Scientist: The target is an HPt domain-containing protein from Desulfovibrionaceae: MTGTTTPPPAPSPSVDARPAINAEWLTRMQTEKSAFLGRLFEVFLQDEPARMEALATAVNTRDLKQVAYLAHSLKGAAATMAMERLRDACRGLEFAAKGEGNLGAWLAAVLREADLVFATIRDNIP

The starting minibinder is: QRNRSNREKFRELFSIAIYFFSDVLYNIYYDYEYDDDDDDDIDDIDAAIDDFFRLLFRLIELILDD

Predicted starting complex, target first:
Amino acid sequence: MTGTTTPPPAPSPSVDARPAINAEWLTRMQTEKSAFLGRLFEVFLQDEPARMEALATAVNTRDLKQVAYLAHSLKGAAATMAMERLRDACRGLEFAAKGEGNLGAWLAAVLREADLVFATIRDNIP
Amino acid sequence: QRNRSNREKFRELFSIAIYFFSDVLYNIYYDYEYDDDDDDDIDDIDAAIDDFFRLLFRLIELILDD
Repeated sequence: MTGTTTPPPAPSPSVDARPAINAEWLTRMQTEKSAFLGRLFEVFLQDEPARMEALATAVNTRDLKQVAYLAHSLKGAAATMAMERLRDACRGLEFAAKGEGNLGAWLAAVLREADLVFATIRDNIP
Repeated sequence: QRNRSNREKFRELFSIAIYFFSDVLYNIYYDYEYDDDDDDDIDDIDAAIDDFFRLLFRLIELILDD
């Protein structure tokens, strides 16, 4: 019998029915601020891969202050752009860095949700 | 002609960005009044404020690269 204690699992995509980007928000932005939305998406696609790489490095080196800082920053970007699932994953990773949570599982959730956001952005560019 | 165009682009960006971000903060605050987890809402507000200044700087850079 191995593993007598198991950390709580990170949320998984199969139990979260929300889209990667809130549908009502996306529709409103496409209708009312299409050019601005295009710029927001452009910045996200340009900047976030590097932030993800830095976050993964911080987790791998167990630099808890850097994990919390980067997760907090990404949470802000996600909240700003109605990426509700990614925001929640970043909140979980930030909490794990400040406590005894499972950093690896929460990093995996953040990376998975970010990939879904990237795919959604590419599919919704006009 | 180019300097006038950039001035108009920056003015438009600033106007749109302020209005957009005010709406972001209002929506987070509104959820705060209907949500029992006050610490999450305050922390989300802090994160959104920090990201707004980063985002604004990046949007300015995109305009300058145009």

Colleague: All structures and effects on binding here are a prediction model's presumably reasonable guesses, not measurements.

Scientist: What is the net effect of the binder replacements D40E, A48S and L59A?

Colleague: A large predicted loss in binding. Binder D40 originally pairs with target R91, and L59 rests against target F36 and R39. Alanine may leave that patch uncovered, but the variant has no reliable placement to inspect. The start remains the parent sequence.

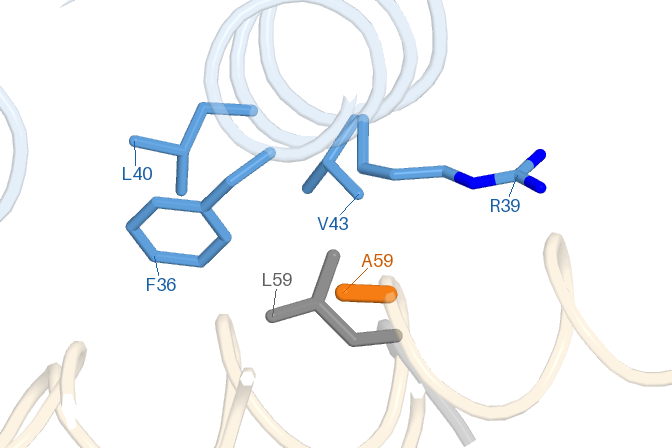
L59A beside target F36, R39, L40 and V43, with the old side chain gray, the new orange and target residues blue. Only one of the repeated predictions is pictured each time, with dashes for its possible hydrogen bonds; the discussion ignores those that don't recur across predictions.

Scientist: Would binding suffer with D50E, D51I and L59N?

Colleague: Yes, severely, the model predicts. Again it cannot place the binder confidently. Isoleucine cannot keep the salt bridge to target R51, and polar asparagine may suit target F36 poorly.

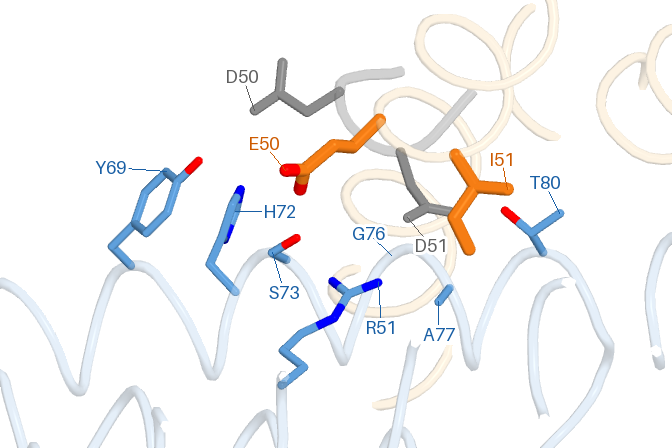
D51I and D50E, overlaid on the parent's pose, near target R51, H72 and G76.

Scientist: How would you classify binding with Y19E, D23E and D51Y?

Colleague: Increased, in the prediction. The new glutamates pair with target K33 and R28. Binder Y51 gives up a salt bridge but extends across target G76 and A77 to T80 and M81, where the small glycine and alanine probably leave room for a ring. Any of the three could help, and all enter the parent sequence.

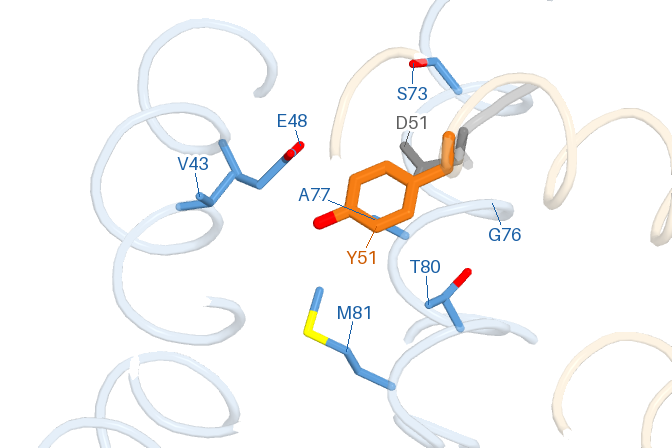
D51Y beside target G76, A77, T80 and M81.

Scientist: What is the net effect of I16D, F20L and L62Q?

Colleague: A predicted gain, and all three are kept. Binder D16 adds a salt bridge to target K33, while L20 retains target W25, F36, L40 and T80, losing M29. Binder Q62 hydrogen-bonds to the backbone of target R39, which a leucine side chain cannot do.

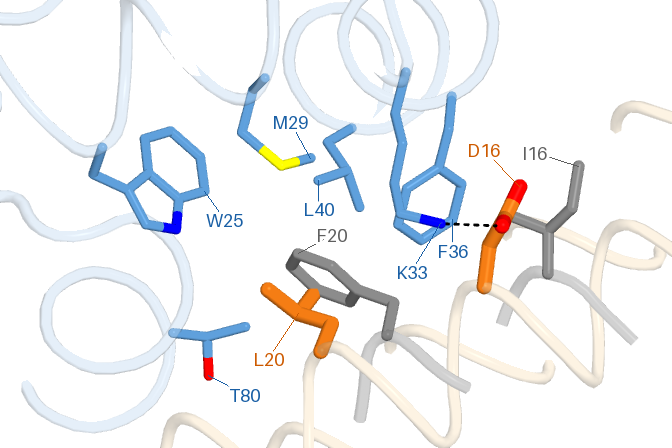
F20L and I16D near target W25, K33, F36 and L40.

Scientist: Would R54D, L55W and D66Y hurt binding?

Colleague: Yes, predicted binding falls sharply. Binder D54 escapes repulsion from target R51 but holds no lasting contact, and Y66 forfeits the salt bridge to target R39. Bulky W55 reaches target F36 while binder L59 loses target F36 and L40, suggesting crowding.

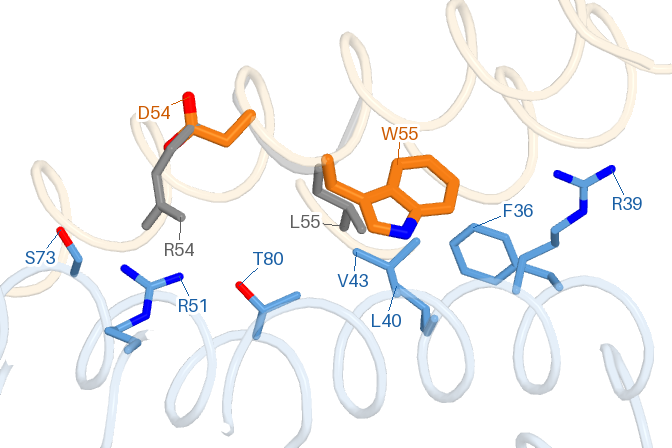
L55W and R54D near target F36, L40, V43 and R51.

Scientist: Is binding increased, decreased or unchanged with A17Y and L20I?

Colleague: Decreased, as modelled. Binder Y17 only grazes target F36, as alanine does. I20 gains target M29 but loses W25, L40 and T80, so branching nearer the backbone may fit this hydrophobic patch poorly.

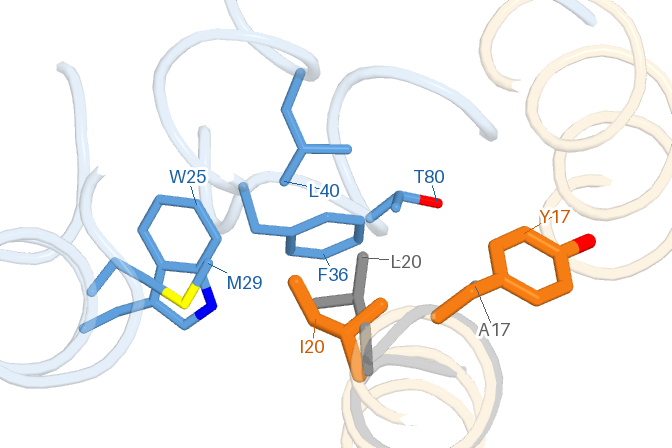
L20I and A17Y near target W25, M29 and F36.

Scientist: What is the net result of D41M and I63V?

Colleague: A computed gain, so both join the parent sequence. The contacts don't explain it: binder position 41 has no stable target partner, and position 63 only brushes target R39, before and after.

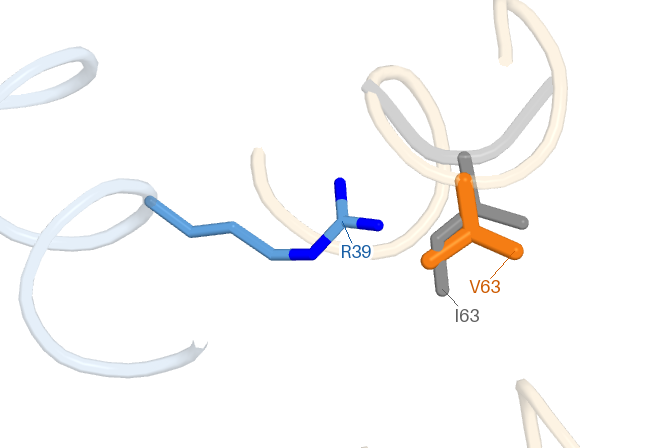
I63V beside target R39.

Scientist: Would binding suffer with D31E and A48V?

Colleague: No, it is expected to hold about steady. The longer E31 reaches target R91 as well as R87, while V48 only skims the surface. Binder D44 gains a salt bridge to target R87 but loses packing against K75. Neither replacement is kept.

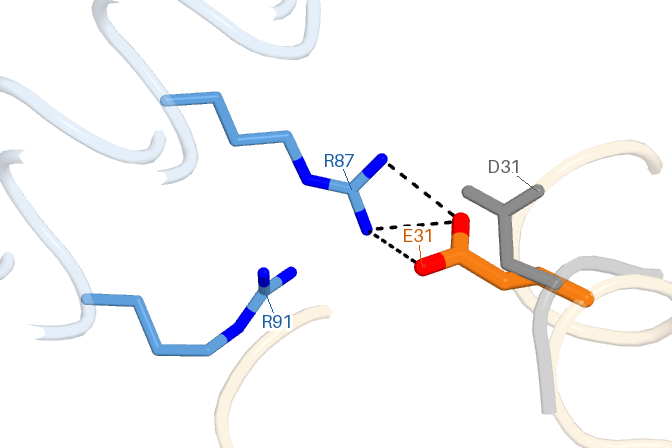
D31E beside target R87 and R91.

Scientist: How would you classify Y32Q, D39H and Q62W?

Colleague: Predicted binding decreases. Q32 loses the hydrogen bond to target R91, and W62 loses the one to target R39's backbone. Binder D31 also parts from target R87, and L59 from target F36 and L40. Binder position 39 has no steady contact either way.

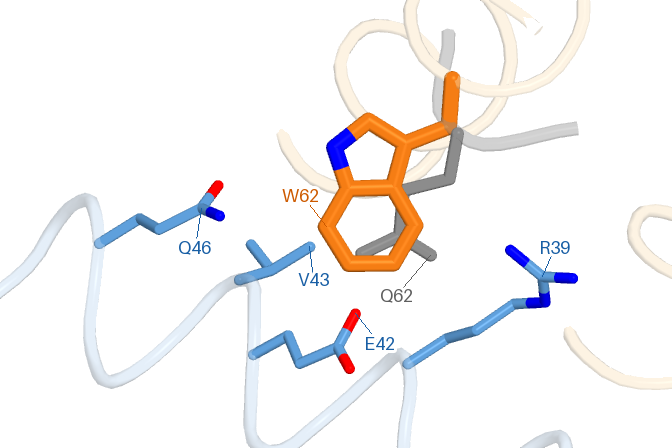
Q62W near target R39, E42, V43 and Q46.

Scientist: What is the net effect of V24F, D43E and A47S?

Colleague: A large modelled loss. Binder position 24 shifts from target T80 to A79, and S47 loses a backbone hydrogen bond to target H72. E43 keeps its charge yet loses target H72, K75 and K98 while staying near acidic E94, so side-chain length may matter.

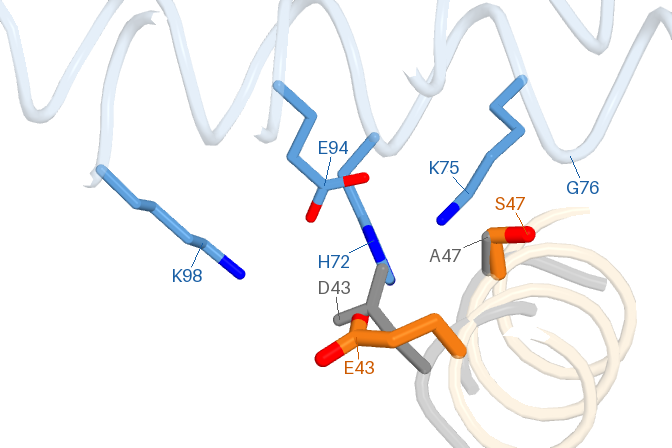
D43E and A47S near target H72, K75, E94 and K98.

Scientist: Would R4E, S15K and D31E weaken binding?

Colleague: No, predicted binding stays about level, and the parent sequence stands. Binder positions 4 and 15 make no lasting target contact. E31 again adds target R91, here also approaching acidic D88. An extra salt bridge need not bring a gain.

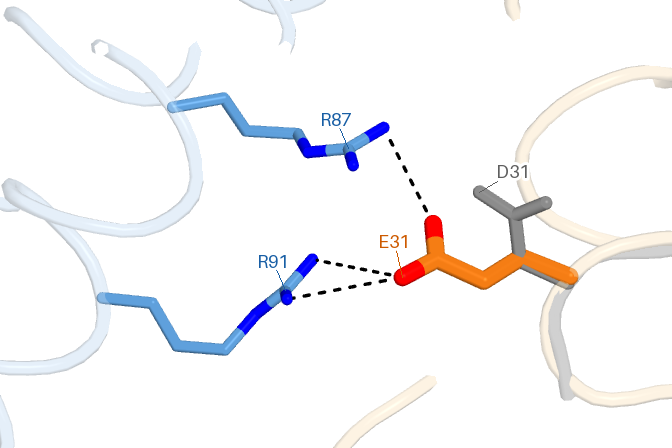
D31E with target R87 and R91.

Scientist: Which way does binding go with E19Q, Y51V and R58H?

Colleague: Far down, in the prediction. The smaller V51 cannot reach target T80 and M81. Q19 and H58 trade salt bridges for hydrogen bonds to target K33 and D47, respectively. Lost packing and lost charge pairing could both contribute.

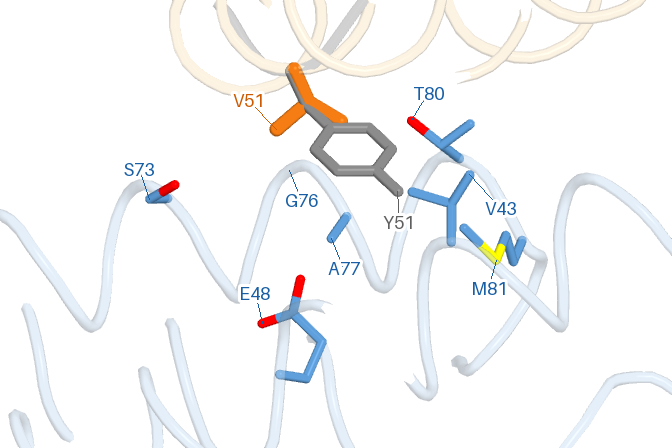
Y51V beside target G76, A77, T80 and M81.

Scientist: What do L13E and D46S do on balance?

Colleague: They give a predicted loss. E13 gains a salt bridge to target R39 but puts charge against hydrophobic F36. Binder L59 loses target F36 and L40, and binder Q62 its hydrogen bond. S46 still hydrogen-bonds to target H72 but no longer packs against it.

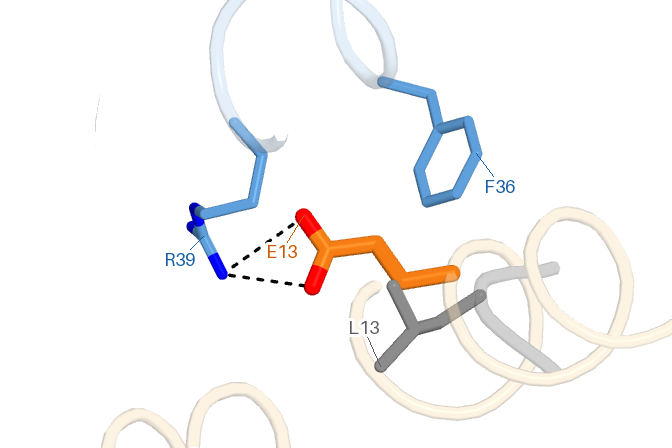
L13E beside target F36 and R39.

Scientist: Would binding suffer with D16N, A17I and Y51H?

Colleague: No, the model has it roughly unchanged. N16 holds target K33 through a hydrogen bond, and I17 only brushes target F36. H51 loses target M81 but covers G76, A77 and T80, suggesting a smaller ring can serve. The parent sequence stays.

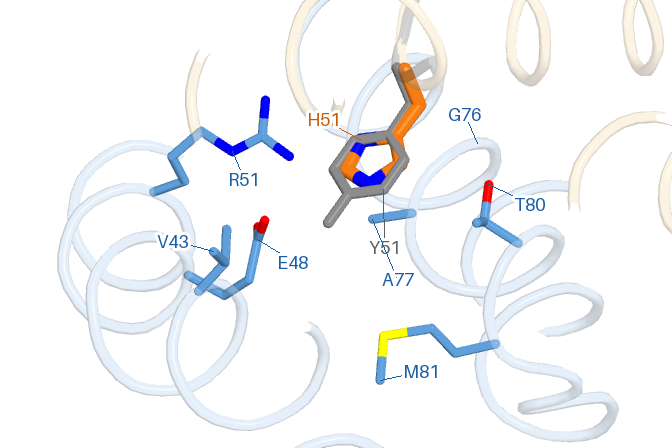
Y51H beside target G76, A77, T80 and M81.

Scientist: How would you classify L20A, E23Y and L55N?

Colleague: Greatly decreased predicted binding, with no dependable placement. The variant removes two leucines that meet target L40 and its neighbours, plus the charge paired with target R28. That probably strips too much from the interface.

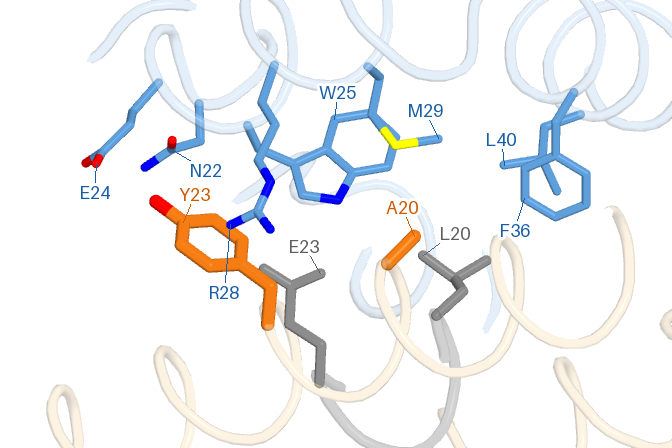
L20A and E23Y near target W25, R28, F36 and L40.

Scientist: What is the net effect of L20I, A47L and Y51H?

Colleague: A large predicted loss. I20 again loses target W25, L40 and T80, and H51 loses target M81. L47 spreads onto target K75 and G76 while binder D43 loses its bonds to target H72 and K75, perhaps displaced by the added bulk.

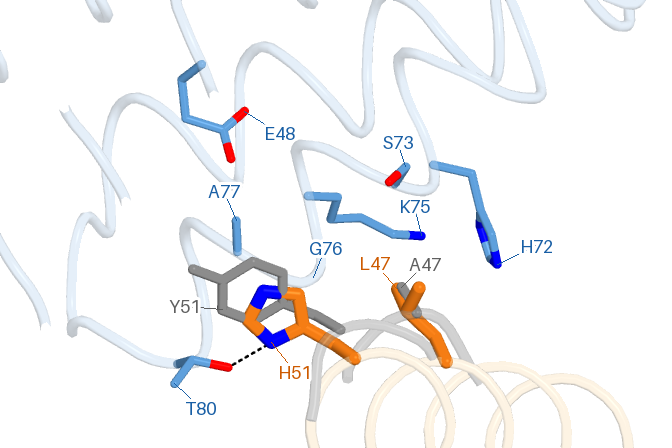
Y51H and A47L near target H72, K75, G76 and T80.

Scientist: Which design is best overall?

Colleague: The one carrying I16D, Y19E, F20L, D23E, D41M, D51Y, L62Q and I63V. It is predicted to bind far better than the start, with a confidently modelled interface: QRNRSNREKFRELFSDAIELFSEVLYNIYYDYEYDDDDDDMIDDIDAAIDYFFRLLFRLIEQVLDD

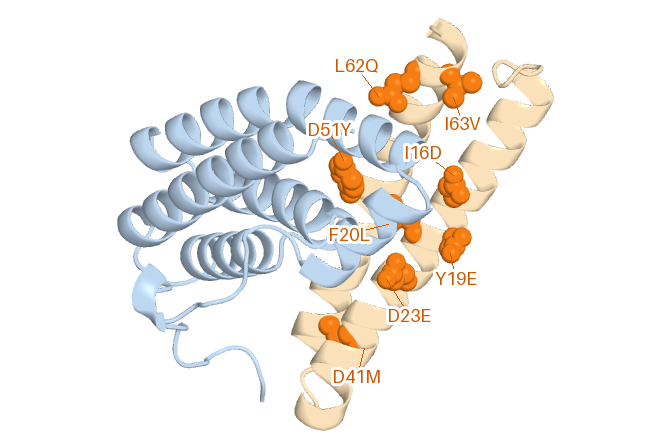
The final complex, with the target pale blue, the binder pale orange and side chains differing from the start as orange spheres.

Scientist: What does this target want from a binder?

Colleague: The predictions favor a hydrophobic centre with a largely acidic rim, though the replacements come in groups, so individual preferences are inferences. Binder leucines 20, 55 and 59 cover the patch around target F36, L40 and V43, and a ring at binder position 51 lies over target G76, A77 and T80.

Around them, binder D16, E19, E23 and D66 pair with target K33, R28 and R39, while binder D31, D43 and D44 meet target R87, K75, K98 and R91. Binder R58 pairs with target D47, and binder Y32 and Q62 supply hydrogen bonds.

The predictions disfavor variants that shrink the central leucines or make them polar. Also best avoided in the binder are isoleucine at 20, valine at 51, charge at 13, a longer acid at 43, and extra bulk at 24, 47, 55 or 62.